Designing a minibinder for a Stenotrophomonas RelE/ParE family toxin

The target, a toxin from a type II toxin-antitoxin system: MGKKNKASKKGADKVGTAKKSQPVREFAFHGSAQDDLSDLPENIRDRFSVALTAVQHGLEPTIAFRHLHVSKGKSAIELKINGRPAYRVVYTTKRPGKVDVVYAGKKTAQGTDTAMMETVEKRLSNL

The starting binder, 85 residues long: MLRRRIRRFERRFAKKLKKNGIPPEDIALLLDIFYHAINLKLKLKKPKSSKDEDANSSSSSDDDFFGSDFVDDILLVLLRAFASR

Predicted structure:
């Protein structure tokens, strides 16, 4: 009596590969962003570097972040290290395979988001 | 360039993770992130603008090479990877 089970399951969701086989994104630094990041104190620079590397692997950043409100069709994320002084790095993953770093700097005064946002928008428009 | 020192640190770090029961796939991911983070750290390092040729030219602590925040942040990546599972 060979009562066979029907086609078992078709859910091949597990056939989809784990994240560890994803290609790692490539960094691109725009304008003076690389030099500006290099000029930050080493401990601050190291923290941003690890956070950006997590993003490079498709993971959330390791430090506080928020989405910026930028021009339609653009996308930007602000990494934040608070303190005196406070520091900011802005990137986007809008381009496939890239982490586009468009801003790095010390937060110099309250209301400085206008100057940062102008720089971010200009560099995003060049992507 | 201290490739041997970096690899020795990686092996020690991987051994500690394995001893604490971290799965091999998570260890492999963490080591890949560690490798790329070192590459970015070196890319951003200013070569010699204000040159104090390393007054303690032979640091005996691995933490001096990487800094404690660097290692702590890499461990945080592991925690976030677990939370997403």

The site centers on a target helix carrying S49, V50, T53 and H57, with charged E42, R45, D46 and R47 toward one end. Nearby are the target's nonpolar F27, F29 and L37 and its loop from L59 to T62. The binder meets this surface with its second and third helices and the loop between them. Below, edited positions always belong to the binder, and the residues they touch belong to the target. Every structure and outcome here is a computed prediction, with nothing measured in a lab.

Trial 1. What comes of A to F at position 37 and S to R at position 68? A37, in the second helix, rests on T53, while S68 in the loop has no steady partner.

Prediction: The variant is a better predicted binder and becomes the running best. F37 reaches across D46, S49, V50 and T53, though the binder's F70 leaves D46. R68 finds no lasting contact, so the likely gain is a ring covering surface that a methyl group cannot.

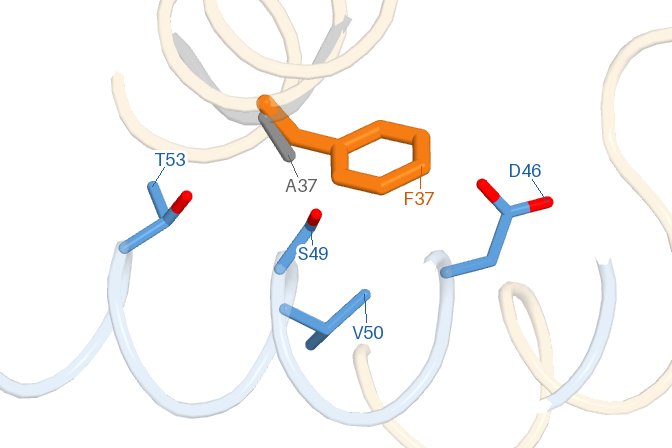
A to F at position 37, with the old side chain gray, the new one orange, and target D46, S49, V50 and T53 blue. Each close-up shows one of several predicted models, with close polar atoms joined by dashes; the description keeps to bonds found in a majority of the models.

Trial 2. What about L to V at position 44 and L to E at position 76? Loop residue L44 lies against L37 and R45, with a backbone hydrogen bond to S38. L76, in the third helix, touches T62.

Prediction: The pair is expected to hurt. The binder shifts, and V44 keeps leucine's partners while E76 lets go of T62. Trading nonpolar packing for a charge may be the cost.

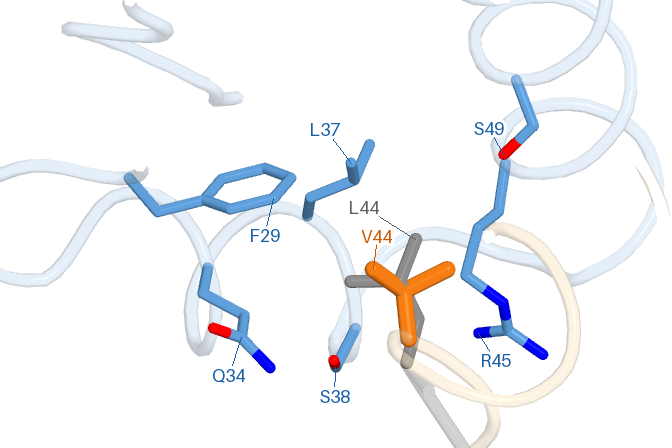
L to V at position 44, near target L37, S38 and R45.

Trial 3. What follows from F to R at position 37, K to R at position 46, D to Y at position 73 and R to K at position 80? F37 covers the central helix, K46 meets S38 and D39, and D73 touches V50 and T62. R80 pairs with E60 and bonds to the P61 backbone.

Prediction: These edits are predicted to diminish binding sharply. The binder can no longer be placed reliably. A charge replacing the ring over V50 is one plausible cause among the four.

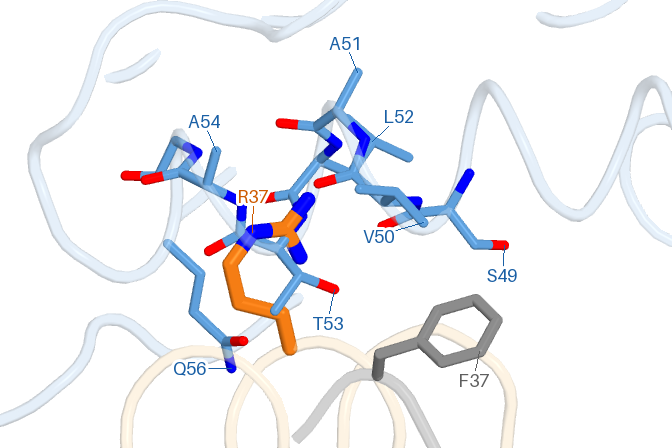
F to R at position 37, overlaid on the earlier pose beside target S49, V50 and T53.

Trial 4. How do K to R at position 41 and L to M at position 44 fare? K41, in the second helix, forms salt bridges with E42 and D46, and L44 leans on L37 and R45.

Prediction: This is a poorer predicted binder. R41 keeps both bridges but approaches the like charge of R45, and M44 adds packing against S38. Repulsion or methionine's flexibility could be responsible.

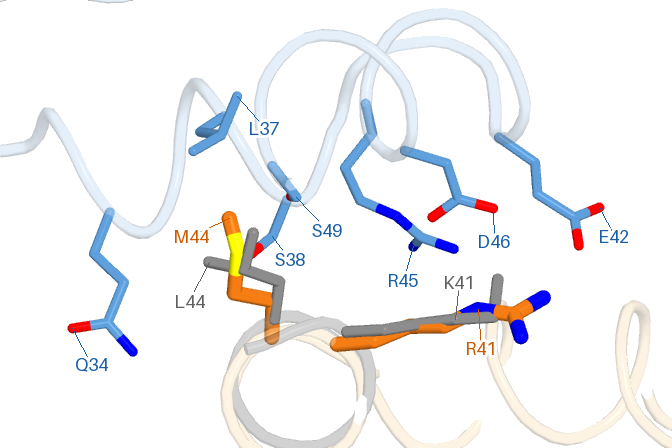
L to M at position 44 and K to R at position 41, with target L37, E42, R45 and D46.

Trial 5. What happens with L to F at position 44, D to S at position 73, I to V at position 74 and V to I at position 77? L44 bonds to S38 through the backbone, D73 touches V50 and T62, I74 grazes V50, and V77 meets T62.

Prediction: The set is predicted to be harmful. In a shifted pose, V74 and I77 both reach V50, but S73 disengages and F44 gains Q34 while losing the backbone bond. The losses may outweigh the added packing.

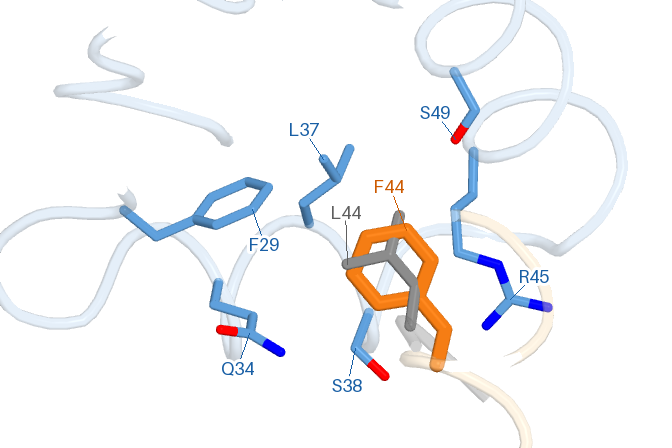
L to F at position 44, among target Q34, L37, S38 and R45.

Trial 6. And L to W at position 44 with F to Y at position 70? L44 sits against L37 and R45, and F70, in the third helix, against V50.

Prediction: A far poorer predicted binder results. W44 spreads onto F29 and Q34 and hydrogen bonds to S49, while Y70 leaves V50 and only brushes D46. The binder moves, perhaps pushed by the bulky tryptophan.

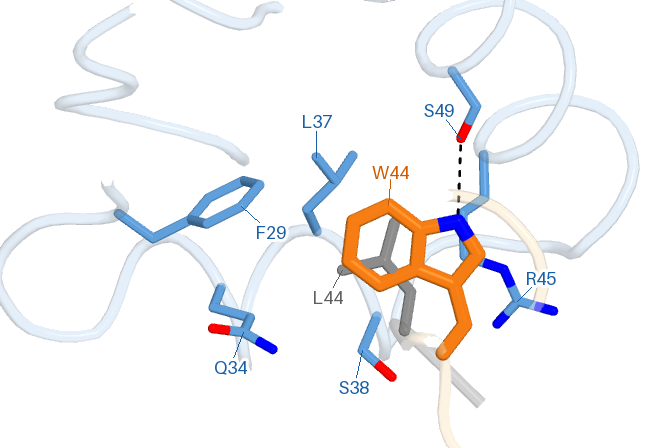
L to W at position 44, with target F29, Q34, L37 and S49.

Trial 7. What do D to A at position 69 and V to A at position 77 do? These third-helix residues touch R47 and T62, respectively.

Prediction: They are predicted to be harmless, and the running best stands. A69 loses R47 and A77 only skims T62, suggesting that neither original contact contributes much here.

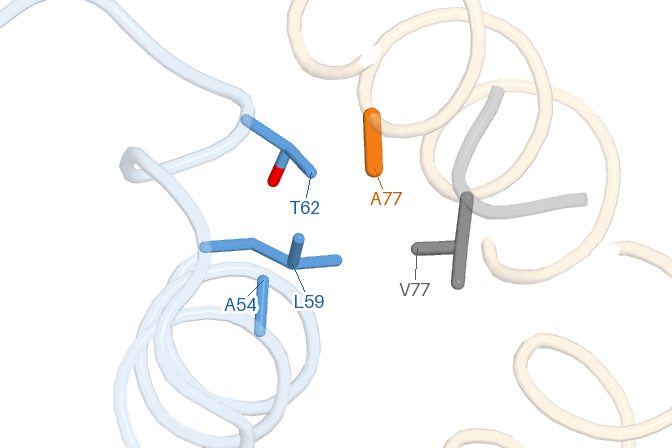
V to A at position 77, near target A54, L59 and T62.

Trial 8. What about D to T at position 32, K to F at position 43, L to S at position 44 and L to Q at position 76? D32 hydrogen bonds to H57, K43 lies on F29 and Q34, L44 on L37 and R45, and L76 on T62.

Prediction: The combination is expected to hurt badly. No dependable arrangement of the complex emerges. Making two packing leucines polar is a possible reason.

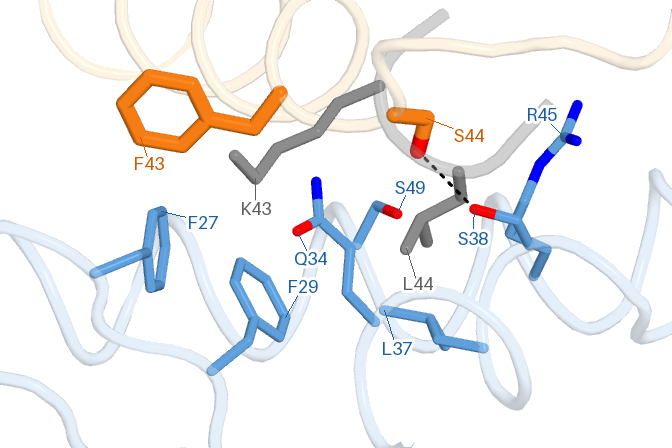
K to F at position 43 and L to S at position 44, with target F29, Q34, L37 and R45.

Trial 9. How do D to H at position 32 and R to L at position 80 compare? D32 bonds to H57, and R80 holds E60 and the P61 backbone.

Prediction: Predicted binding is about unchanged, and neither edit is kept. H32 grazes V24 and H57, and L80 settles on T62. New contacts from binder D69 to N43 and binder A81 to L59 may offset the lost polar bonds.

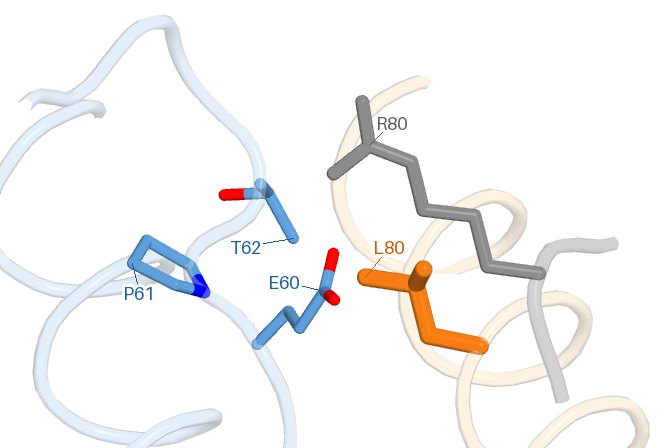
R to L at position 80, beside target E60, P61 and T62.

Trial 10. What comes of K to R at position 41, K to S at position 43, F to I at position 82 and S to A at position 84? K41 bridges E42 and D46, and K43 rests on F29 and Q34. F82 and S84 lack steady partners.

Prediction: Together they are predicted to boost binding, and all four join the running best. R41 keeps both bridges, S43 makes a backbone hydrogen bond to Q34, A84 brushes L59, and I82 stays free. The binder resettles, bringing its V77 onto A54 and bonding its R80 to the E60 backbone. This new seating may explain the gain, though no single edit can be credited.

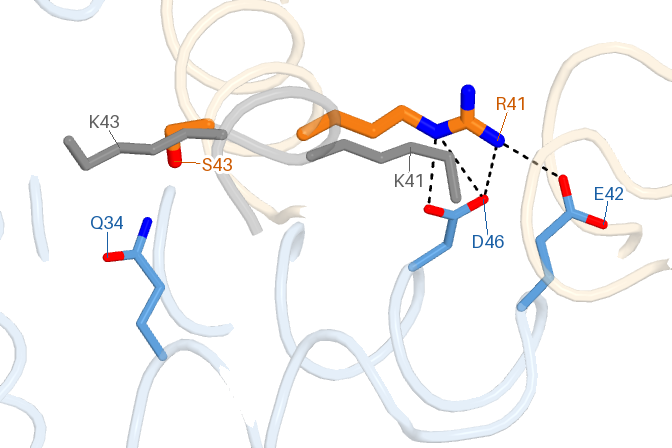
K to R at position 41 and K to S at position 43, with target Q34, E42 and D46 and the old binder overlaid on the new pose.

Trial 11. What follows from D to Y at position 32, R to K at position 41, A to T at position 55 and A to P at position 81? D32 bonds to H57, R41 bridges E42 and D46, A55 has no steady contact, and A81 grazes L59.

Prediction: The result is a much poorer predicted binder. Y32 lies on V24 and H57, K41 keeps the bridges, and P81 meets L59. Proline may distort the third helix, since the pose changes and that helix loses contacts with R47, A54 and T62.

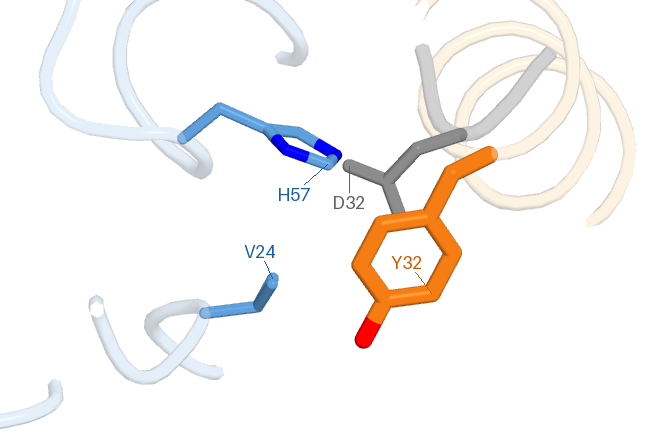
D to Y at position 32, by target V24 and H57, with the old binder overlaid on the new pose.

Trial 12. What about L to Y at position 29 and H to S at position 36, both in the second helix? L29 has no regular partner, while H36 nestles against V24, Q56 and H57.

Prediction: These are predicted to be very harmful. Y29 skims H57 and L59. S36 hydrogen bonds to H57 but gives up V24 and Q56, and binder D32 loses its H57 bond. Serine is probably too small to replace the ring.

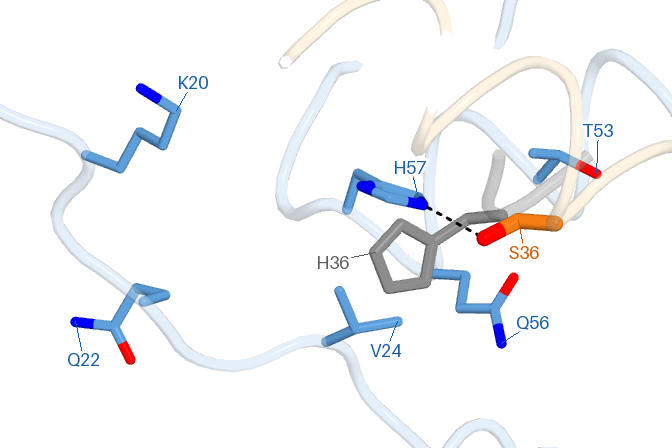
H to S at position 36, with target V24, Q56 and H57.

Trial 13. How does the loop take K to F at position 45, K to F at position 46, S to T at position 58 and G to D at position 67? K45 brushes S38, K46 lies along R45, S58 is free, and G67 has a backbone bond to D46.

Prediction: Binding is predicted to diminish greatly. F45 takes over R45, while F46, T58 and D67 hold nothing steadily. The binder shifts, losing third-helix links to R47, E60 and T62. Aspartate may lack the flexibility needed at 67 or repel target D46.

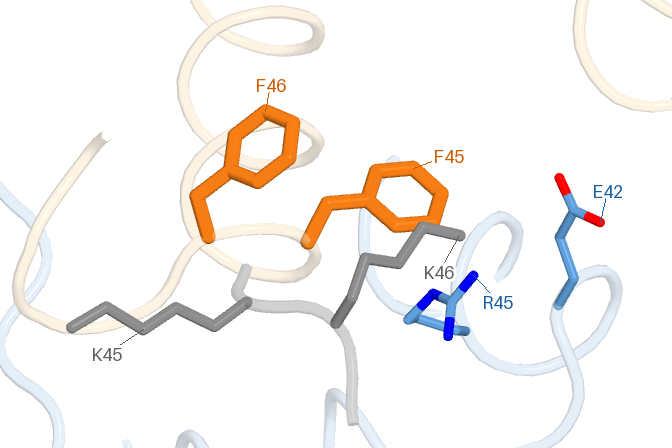
K to F at positions 45 and 46, near target E42 and R45, with the old binder overlaid on the new pose.

Trial 14. What happens with F to L at position 37, A to K at position 55, F to D at position 70 and A to L at position 81? F37 covers S49, V50 and T53, A55 is free, F70 touches V50, and A81 skims L59.

Prediction: The edits are expected to hurt. L37 keeps the ring's partners and L81 reaches E60 and T62, but in the altered pose binder D70 and D73 both miss V50. A carboxylate probably suits that nonpolar spot poorly.

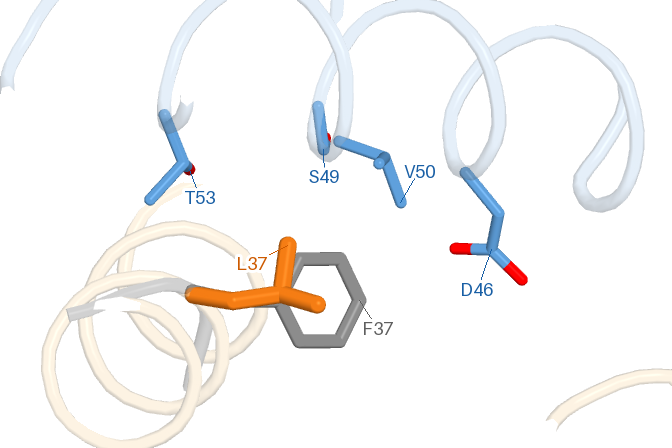
F to L at position 37, over target S49, V50 and T53.

Trial 15. And L to M at position 31, Y to R at position 35, F to G at position 65 and R to N at position 80? Only R80 steadily engages the target, at E60 and P61.

Prediction: This variant is a far poorer predicted binder. N80 merely grazes L59, and the others remain unengaged. Losing arginine's bonds may matter, but leucine is tolerated there in trial 9, so contacts alone do not explain the drop.

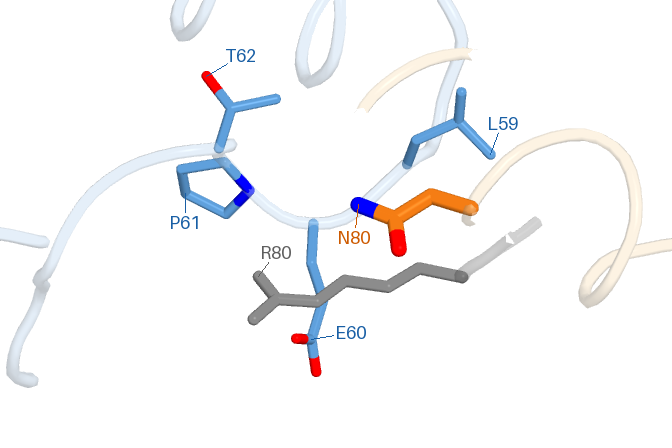
R to N at position 80, beside target L59, E60 and P61.

Trial 16. What comes of E to K at position 10, H to K at position 36, F to D at position 37 and D to N at position 73? E10, in the first helix, has no steady partner. H36 meets V24, Q56 and H57, F37 covers S49, V50 and T53, and D73 bridges to R47 while touching V50.

Prediction: The set is expected to hurt severely. The binder moves, K36 retains only H57, D37 bonds to S49 but abandons V50, and N73 loses the salt bridge. Replacing two packing rings with charges is the likely problem.

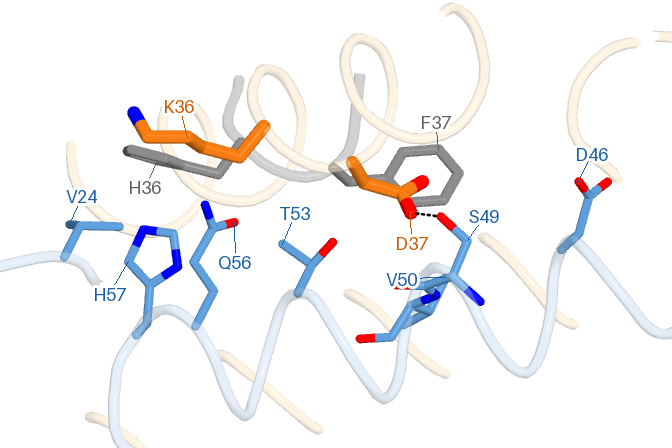
F to D at position 37 and H to K at position 36, with target S49, V50, T53 and H57.

Trial 17. How do D to I at position 32 and L to N at position 40 fare? D32 bonds to H57, and L40, in the second helix, sits among F27, F29, S49 and L52.

Prediction: They are predicted to be strongly harmful. In a changed pose, I32 hardly reaches H57. N40 bonds to T53 and Q56 but keeps only F27 of leucine's partners. Those bonds probably cannot repay the lost nonpolar burial.

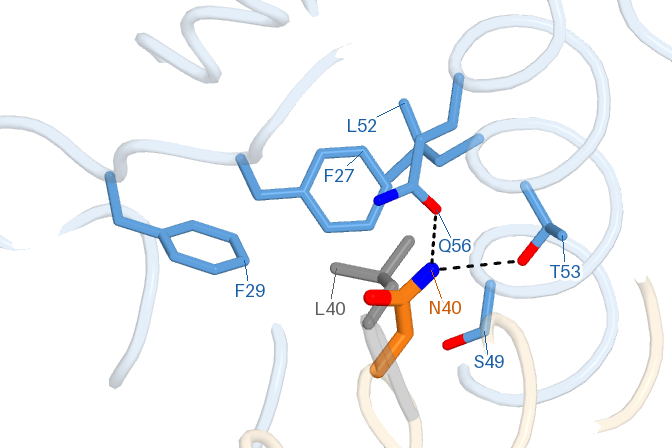
L to N at position 40, among target F27, F29, L52, T53 and Q56.

Trial 18. What about I to T at position 33, K to S at position 46, R to L at position 80 and A to E at position 81? I33 rests on H57, K46 on R45, R80 holds E60 and P61, and A81 brushes L59.

Prediction: The edits are predicted to diminish binding steeply. The pose shifts, T33 bonds to H57 as binder D32 lets go, and S46 makes only glancing contacts. Neither L80 nor E81 holds the target's loop, possibly because E81 repels E60.

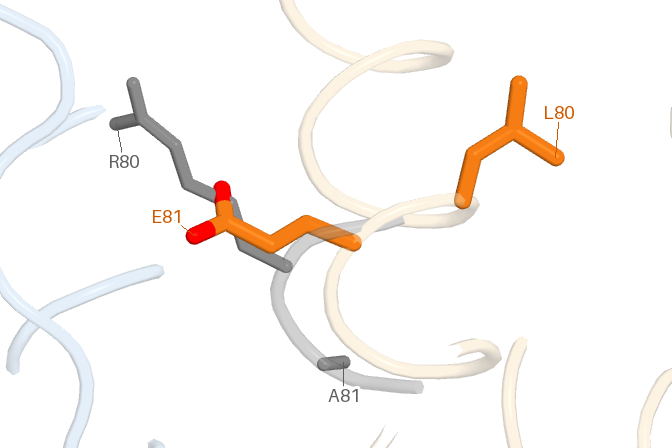
R to L at position 80 and A to E at position 81, with the old binder overlaid on the new pose and no target residue near enough to draw.

The overall best comes from trial 10, carries that trial's four edits and the two from trial 1, and is a far better predicted binder than the start, with a confidently modelled interface: MLRRRIRRFERRFAKKLKKNGIPPEDIALLLDIFYHFINLRLSLKKPKSSKDEDANSSSSSDDDFFGRDFVDDILLVLLRAIAAR

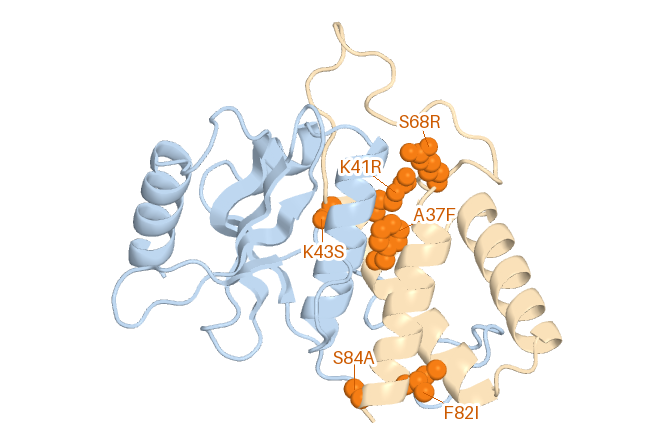
The final complex, with the target pale blue, the binder pale orange, and side chains that differ from the start as orange spheres.

What does this target want from a binder? Since the edits come in groups, the lessons for single positions are inferences. The predictions favor a packed center: a ring at binder position 37 over S49, V50 and T53, leucine at 40 against F27 and F29, histidine at 36 by H57, and phenylalanine at 70 on V50. Leucines at 44 and 76 extend the packing to target L37 and T62.

Around that center, they favor complementary charges: arginine at 41 facing E42 and D46, aspartate at 73 facing R47 and, less strictly, arginine at 80 facing E60. Serine at 43 and glycine at 67 accompany backbone bonds to Q34 and D46. The predictions argue against small polar or charged replacements in the center, against proline in the third helix, and against replacing leucine at 44, where every alternative tried appears in a poorer predicted binder.